# Editing a minibinder against the thioesterase THEM4

The starting design is a helical minibinder of 72 residues, and its target is the acyl-coenzyme A thioesterase THEM4 from Verrucomicrobiae. Every structure and binding outcome here is predicted by computation; none has been measured.

Target sequence: MEPLPNTRNCFVCGLQNPVGLRLGIATDRRVVEARFQFRREFCGFTDTIHGGLIATVLDEIMVWAVGVGTGELSYCAEMTVRFQRPATPESDILARGELEANKRGRLFLAKGELFNTAGDLLSESTGKYLPIPDELRPVMLADFDTPPAGIFRR

Starting design: GRKKFIKELKEVAEEAPEEMKRFLEVLEEAEENAEDDDMIEILKLLIRRLNRFYGSKTAKKLQEVYDDWANN

In silico complex, binder last:
Amino acid sequence: MEPLPNTRNCFVCGLQNPVGLRLGIATDRRVVEARFQFRREFCGFTDTIHGGLIATVLDEIMVWAVGVGTGELSYCAEMTVRFQRPATPESDILARGELEANKRGRLFLAKGELFNTAGDLLSESTGKYLPIPDELRPVMLADFDTPPAGIFRR
Amino acid sequence: GRKKFIKELKEVAEEAPEEMKRFLEVLEEAEENAEDDDMIEILKLLIRRLNRFYGSKTAKKLQEVYDDWANN
């Protein structure tokens, strides 16, 4: 697995976001993964991670699966999340994402999953992603700490 | 049917051709592939995005054309 670059202020991967998760995300160019723990401050109910933050992680993992699988920067148009088991703070979590379909280079389908260390599925998602407008590419590419060489199309 | 729907979208989009330049390119592909359900899904999501991020009068008209077609 090779590490993916970070966008500076992204809530999920940004190293300059003081309130973010600062996840390290990696890929083998087919699967995208992150291994991390949620901090206790991210709970909704006692000892239960807020479902919105789970969705936020799944969105990030899926958009990267689209990126490595297609070479396209994209936005989430819609996503569905199913919560199977609660995620708890300060426990090891594996997030995993994969491109499911590339429809005409205009619509990308991805799936995401969260697991605990026992291999139990905590949550799963599907997402529909659209490529960004070409005029926004330079702005979004400039947000990376290090140029994302060999990932996105020129 | 779908061809009429796509033609109506094109007529609306052509009222603001610079704003809708990329959407018009998608509509040209859709005219050639009207029976492809993926093209209809793409059009639906693009119209929603145009309204979400731009909210222009033209984008609202496109949503109305889609809603009228989808509900009839």

The binder's third helix lies across the target's strands, setting Ile42 and Leu45 against the target's Leu107 and its neighbours. Around this nonpolar patch, the binder's acidic Glu29, Asp36, Asp38 and Glu41 face the target's basic Lys103, Arg104, Arg106 and Lys128. Each mutant is made from, and compared with, the incumbent: the best design so far.

## F5L

The binder's Phe5, in the first helix, has no lasting contact with the target. With leucine there, predicted binding is essentially unchanged. Leu5 also stays off the interface, and one hydrophobic residue presumably stands in for the other. The starting design remains the incumbent.

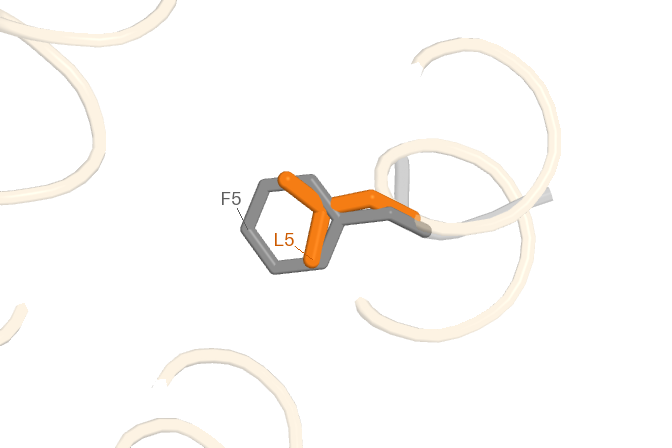
F5L with no target residue close enough to draw; close-ups show the old side chain in gray, the new one in orange and target residues in blue. In every panel, a dashed line is a polar contact in that particular model; the text follows the consensus of the predictions, so the two can differ.

## E41D/S56T

In the third helix, Glu41 rests against the target's Leu107 and forms a salt bridge with Lys128, while the binder's loop residue Ser56 makes no stable contact. This mutant is a poorer predicted binder. Asp41 keeps the bridge but loses Leu107, and Thr56 stays clear of the target. Aspartate's shorter reach may be responsible, though the edits are not separated.

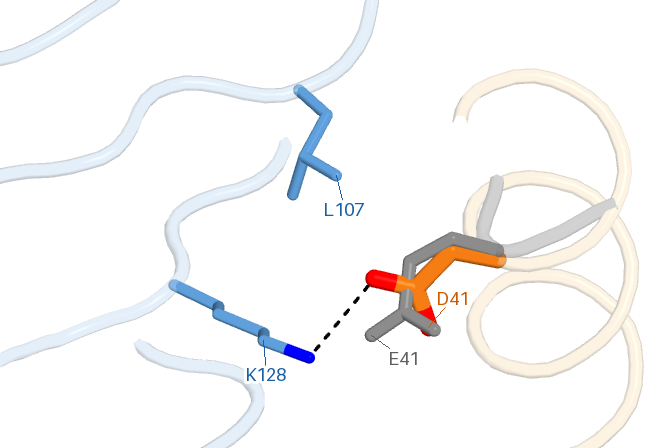
E41D with the target's Leu107 and Lys128.

## L45E/R49W

Both positions are in the third helix: Leu45 touches the target's Ala77, Leu107, Lys128 and Leu130, and Arg49 lies against Tyr75 and Leu130. The mutant is neither a better nor a poorer predicted binder, and the incumbent stays. Glu45 retains Leu107 and Leu130 and pairs with Lys128, but sits near the like-charged Glu78. Trp49 adds the target's Pro133 to the old contacts. Gains and costs may cancel.

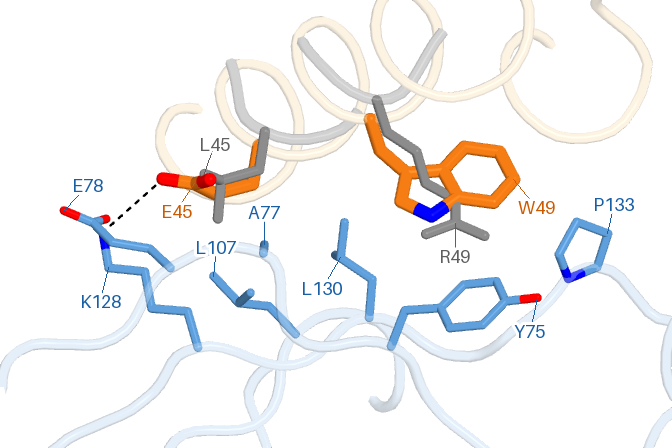
L45E/R49W among target residues including Tyr75, Glu78, Leu107, Lys128, Leu130 and Pro133.

## K3R/E41D

Lys3, in the binder's first helix, is away from the interface, whereas Glu41 meets the target's Leu107 and Lys128. A poorer predicted binder results. Arg3 finds no partner, and Asp41 again holds Lys128 without Leu107. The repeat with a different companion edit strengthens the suspicion that position 41 needs glutamate's extra methylene.

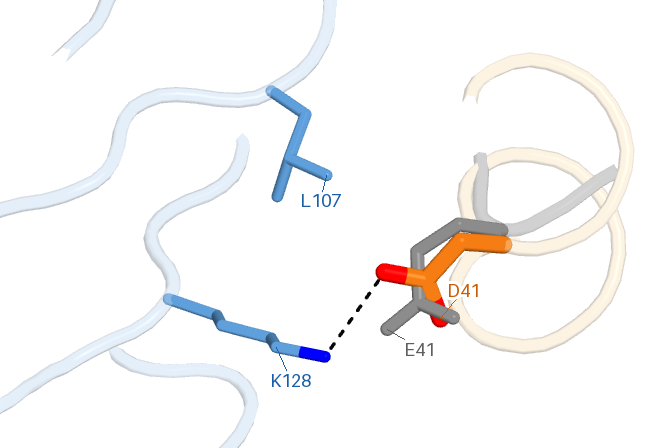
E41D beside the target's Leu107 and Lys128.

## I42H

Ile42, in the third helix, nestles against the target's Arg106 and Leu107. Histidine here makes a far poorer predicted binder. The complex is too uncertain for its contacts to be read, but a flat, polar ring is plausibly a bad substitute for an aliphatic side chain between leucine and the carbon stem of arginine.

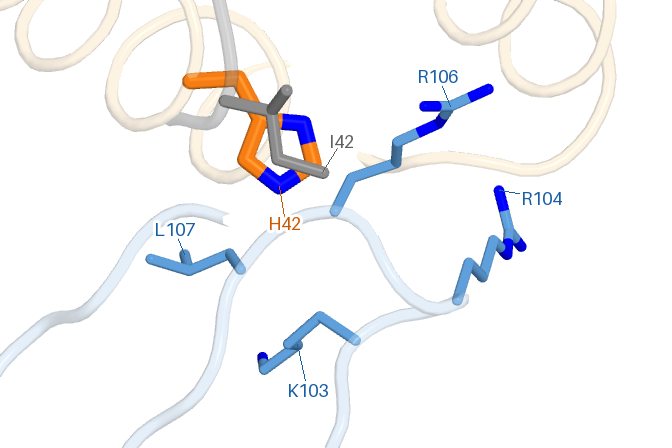
I42H with the target's Lys103, Arg104, Arg106 and Leu107.

## L46S

Leu46, also in the third helix, only grazes the target's Leu130. The serine mutant is a far better predicted binder and becomes the incumbent. Ser46 is just as marginal a contact, but the binder's Glu41 now also lies against the target's Lys128, and Ile42 reaches Lys103 and Arg104. Removing bulk may let the helix settle more snugly, so an edit can help through its neighbours.

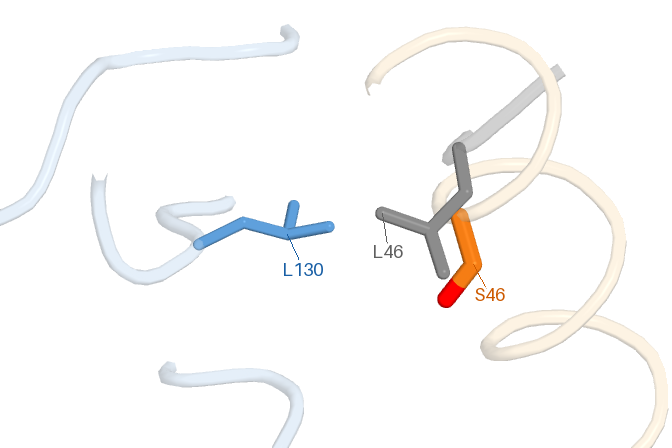
L46S with the target's Leu130.

## D36S

Asp36, in the loop before the third helix, forms a salt bridge with the target's Arg104. Serine leaves the design a much poorer predicted binder. Ser36 hardly reaches Arg104, and the lost charge pair is the likely cost.

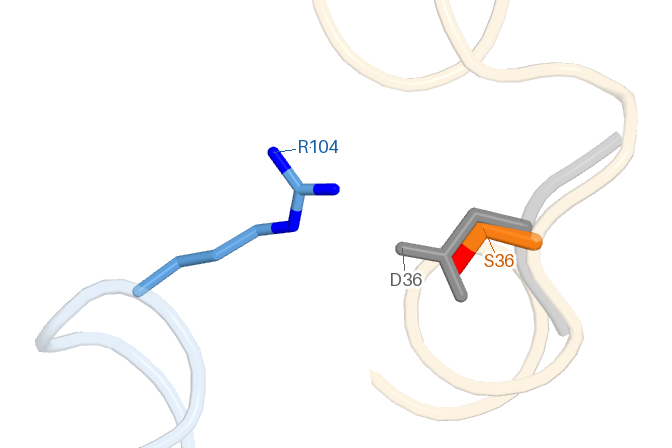
D36S with the target's Arg104.

## E25Q/F53Y

Glu25, in the second helix, brushes the target's Arg106. In the incumbent, Phe53 of the third helix sits against the target's Tyr75, Pro133 and Leu136. Together the edits give a far poorer predicted binder. Gln25 remains peripheral, Tyr53 keeps only Tyr75, and the binder's Arg49 loses Pro133 and a hydrogen bond to the Ile132 backbone. The added hydroxyl may fit this nonpolar patch badly, though removing a negative charge near Arg106 could also matter.

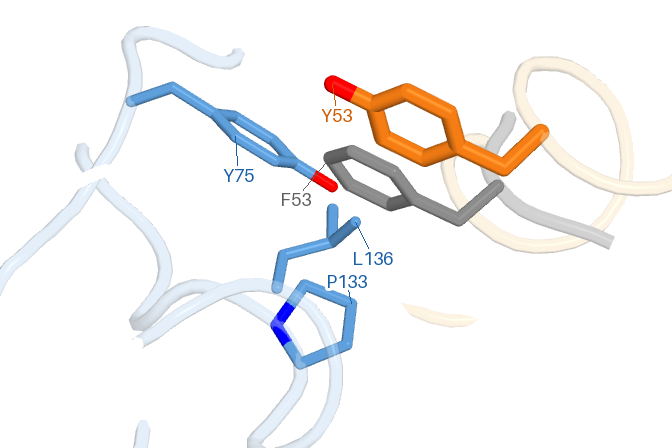
F53Y with the target's Tyr75, Pro133 and Leu136.

## L45I/F53M

Leu45 now rests on the target's Leu107 and Leu130, and Phe53 on Tyr75, Pro133 and Leu136. This pair is also a much poorer predicted binder. Ile45 preserves both leucine contacts, while Met53 has no stable partner. That points toward the missing aromatic ring, without clearing isoleucine, whose branched shape is less comfortable in a helix.

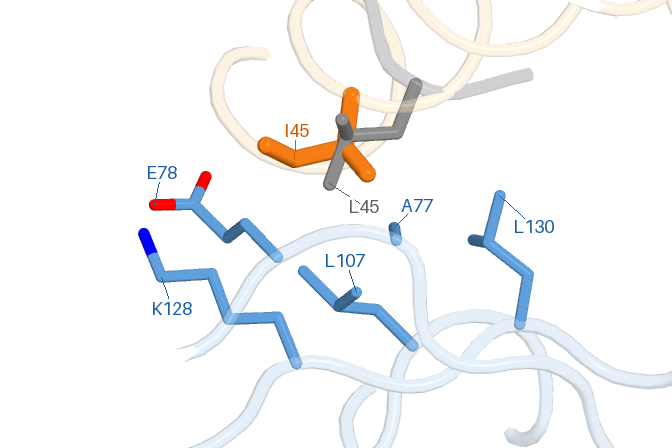
L45I with the target's Ala77, Glu78, Leu107, Lys128 and Leu130.

## S46G

Ser46 makes only glancing contact with the target's Leu130. With glycine, the design is a poorer predicted binder. That contact disappears, as does the packing of the binder's Glu41 against Lys128. Glycine's flexibility may loosen the helix, so the position seems to favor a small side chain over none.

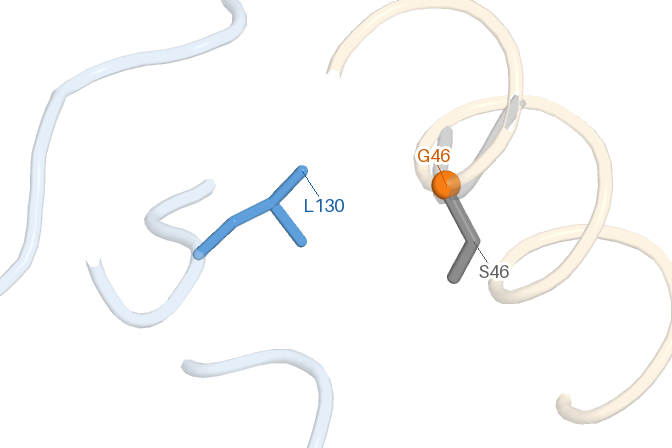
S46G with the target's Leu130.

## D36N/F53M

Asp36 pairs with the target's Arg104, and Phe53 covers Tyr75, Pro133 and Leu136. The mutant comes out a far poorer predicted binder. Neutral Asn36 scarcely meets Arg104, Met53 keeps only Pro133, and the binder's Asn33 and Ile42 lose their packing against Arg104. Both ends of the interface suffer, so either edit could be responsible.

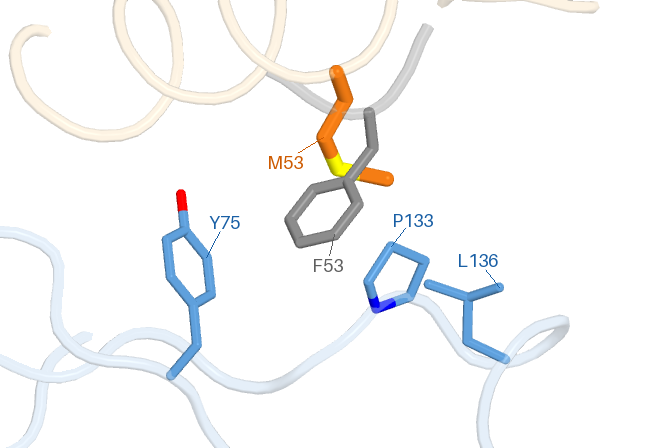
F53M with the target's Tyr75, Pro133 and Leu136.

## L45R

Leu45 lies against the target's Leu107 and Leu130. Arginine in its place yields a much poorer predicted binder. Arg45 keeps Leu130 but leaves Leu107, comes near the positive Lys128, and pairs with the target's Glu78, which the binder's Arg48 gives up. The new salt bridge thus only replaces an old one. Since glutamate was tolerated here alongside R49W, positive charge and lost packing are likelier problems than polarity itself.

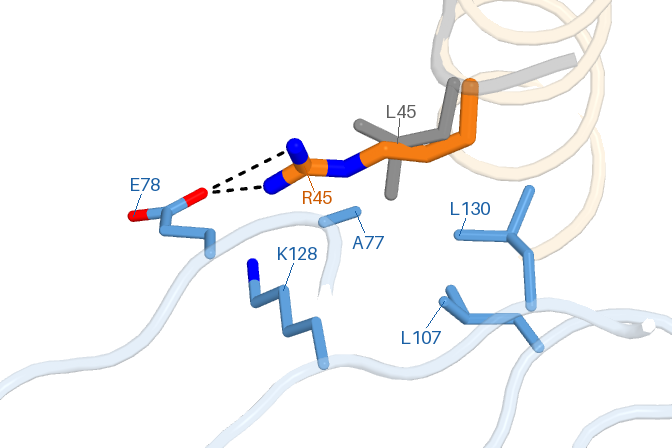
L45R with the target's Ala77, Glu78, Leu107, Lys128 and Leu130.

## D36H/S46W

Asp36 bridges to the target's Arg104, and Ser46 skims Leu130. Changing both produces a far poorer predicted binder. Trp46 touches the target's Arg106 and Pro131 and hydrogen-bonds to the Arg106 backbone, but His36 makes little contact with Arg104, and the binder's Asn33 loses that residue altogether. Tryptophan's bulk may shift the binder, although the missing aspartate could suffice to explain the result.

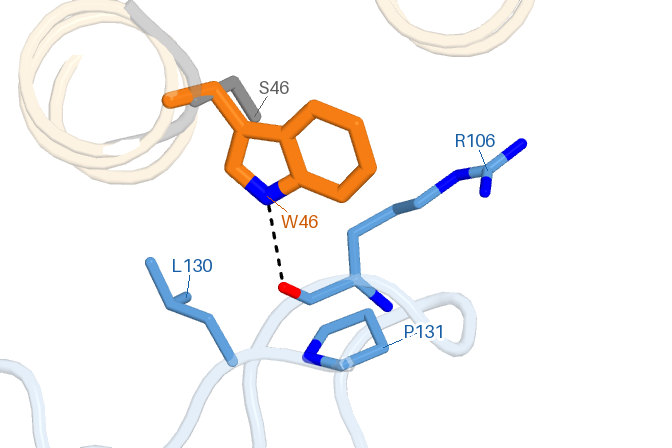
S46W with the target's Arg106, Leu130 and Pro131.

## R22M/D36S

In the incumbent, Arg22 of the second helix pairs with the target's Asp134 but lies near the like-charged Arg153. Asp36 pairs with Arg104. This mutant is a better predicted binder and becomes the incumbent. Met22 settles against the target's Pro133, while Ser36 again makes little contact with Arg104. Because D36S alone was so costly on the same background, R22M accounts for the recovery, probably by trading mixed electrostatics for nonpolar packing. Both edits are carried forward.

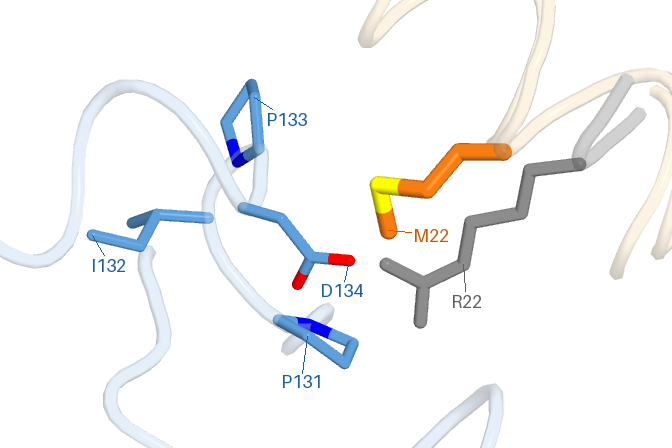
R22M with the target's Pro131, Ile132, Pro133 and Asp134.

## K21E

Lys21, in the second helix, has no persistent target contact. Reversing its charge gives a poorer predicted binder. Glu21 has no partner either; the binder's Arg49 loses the target's Pro133, while Glu41 regains packing against Lys128. These shifts do not clearly explain the outcome.

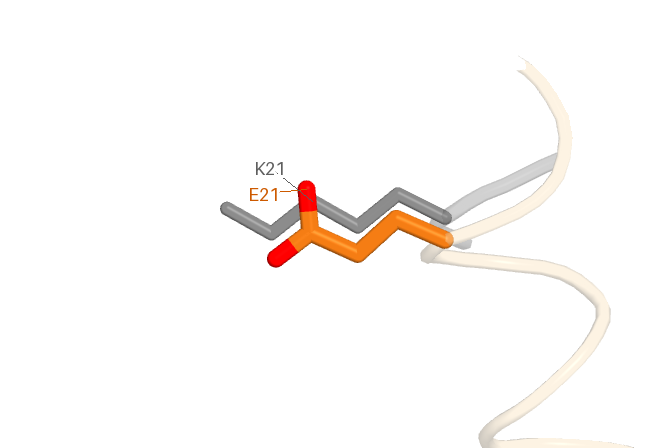
K21E, with no target residue close enough to draw.

## E19M/E41D

Glu19, in the second helix, sits off the interface, and Glu41 meets the target's Leu107 and Lys128. The result is a much poorer predicted binder. Met19 makes no stable contact, and Asp41 once more keeps Lys128 but loses Leu107. Packing gained by the binder's Met39, Leu45 and Arg49 evidently does not compensate.

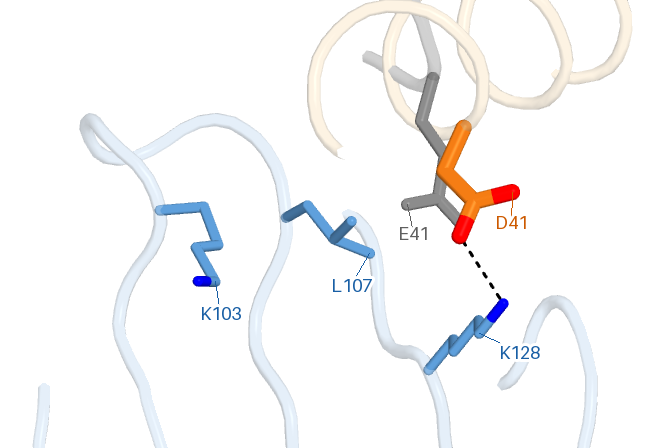
E41D with the target's Lys103, Leu107 and Lys128.

## E19M/E64K

Neither Glu19 nor Glu64, in the fourth helix, holds a contact with the target. The mutant is a poorer predicted binder. Both new residues stay off the interface, and the binder's Arg49 trades the target's Pro133 for Leu130. The contacts offer no clear cause, but the result cautions against blaming E41D alone for the previous loss.

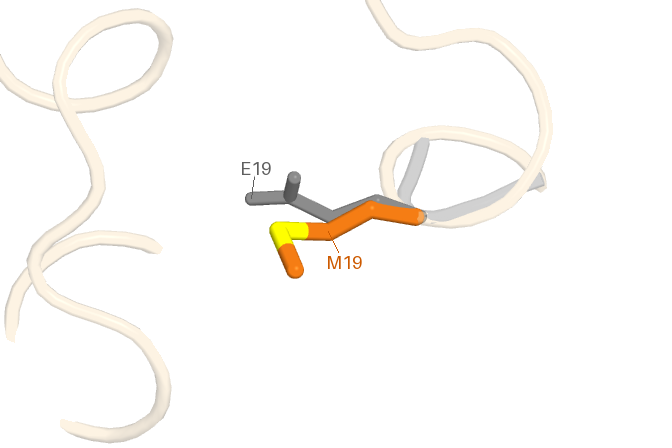
E19M, with no target residue close enough to draw.

## What the target wants from a binder

The best design carries R22M/D36S/L46S. It is a far better predicted binder than the start, with a confidently modelled interface.

Final design: GRKKFIKELKEVAEEAPEEMKMFLEVLEEAEENAESDDMIEILKLSIRRLNRFYGSKTAKKLQEVYDDWANN

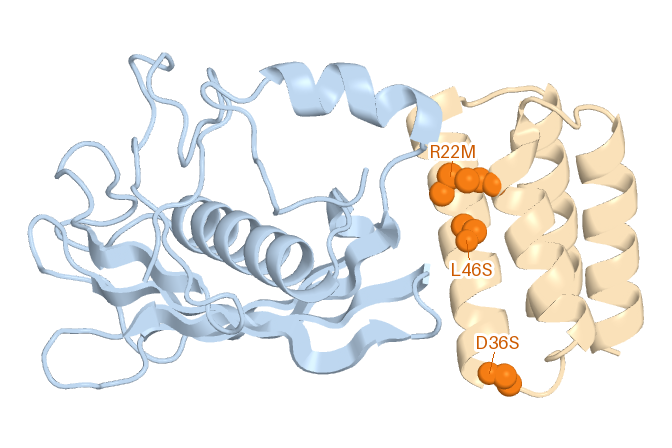
The final complex, with the target in pale blue, the binder in pale orange and side chains that differ from the start as orange spheres.

The predictions favor a third helix with aliphatic Ile42 and Leu45 over the target's Leu107, and a small serine at binder position 46. Toward the target's Pro133 they favor nonpolar side chains: methionine at 22 and, less directly tested, phenylalanine at 53, which also meets Tyr75 and Leu136.

Around these, the modelled interface matches charges. The binder's Glu29 and Asp38 engage the target's Arg104, Arg106 and Lys103, Glu41 spans Leu107 and Lys128, and Arg48 pairs with Glu78. The binder's Arg49 and Arg52 hydrogen-bond to the target's backbone, and Tyr54 to Glu135. Aspartate looks preferable at 36 even though the best design has serine; Asp36 with Met22 remains untested.

The predictions disfavor histidine at 42, arginine at 45, and glycine or leucine at 46. On the evidence of paired edits only, they also disfavor aspartate at 41, tryptophan at 46, and tyrosine or methionine at 53. Even charge changes off the interface, as at 21, can lower predicted binding.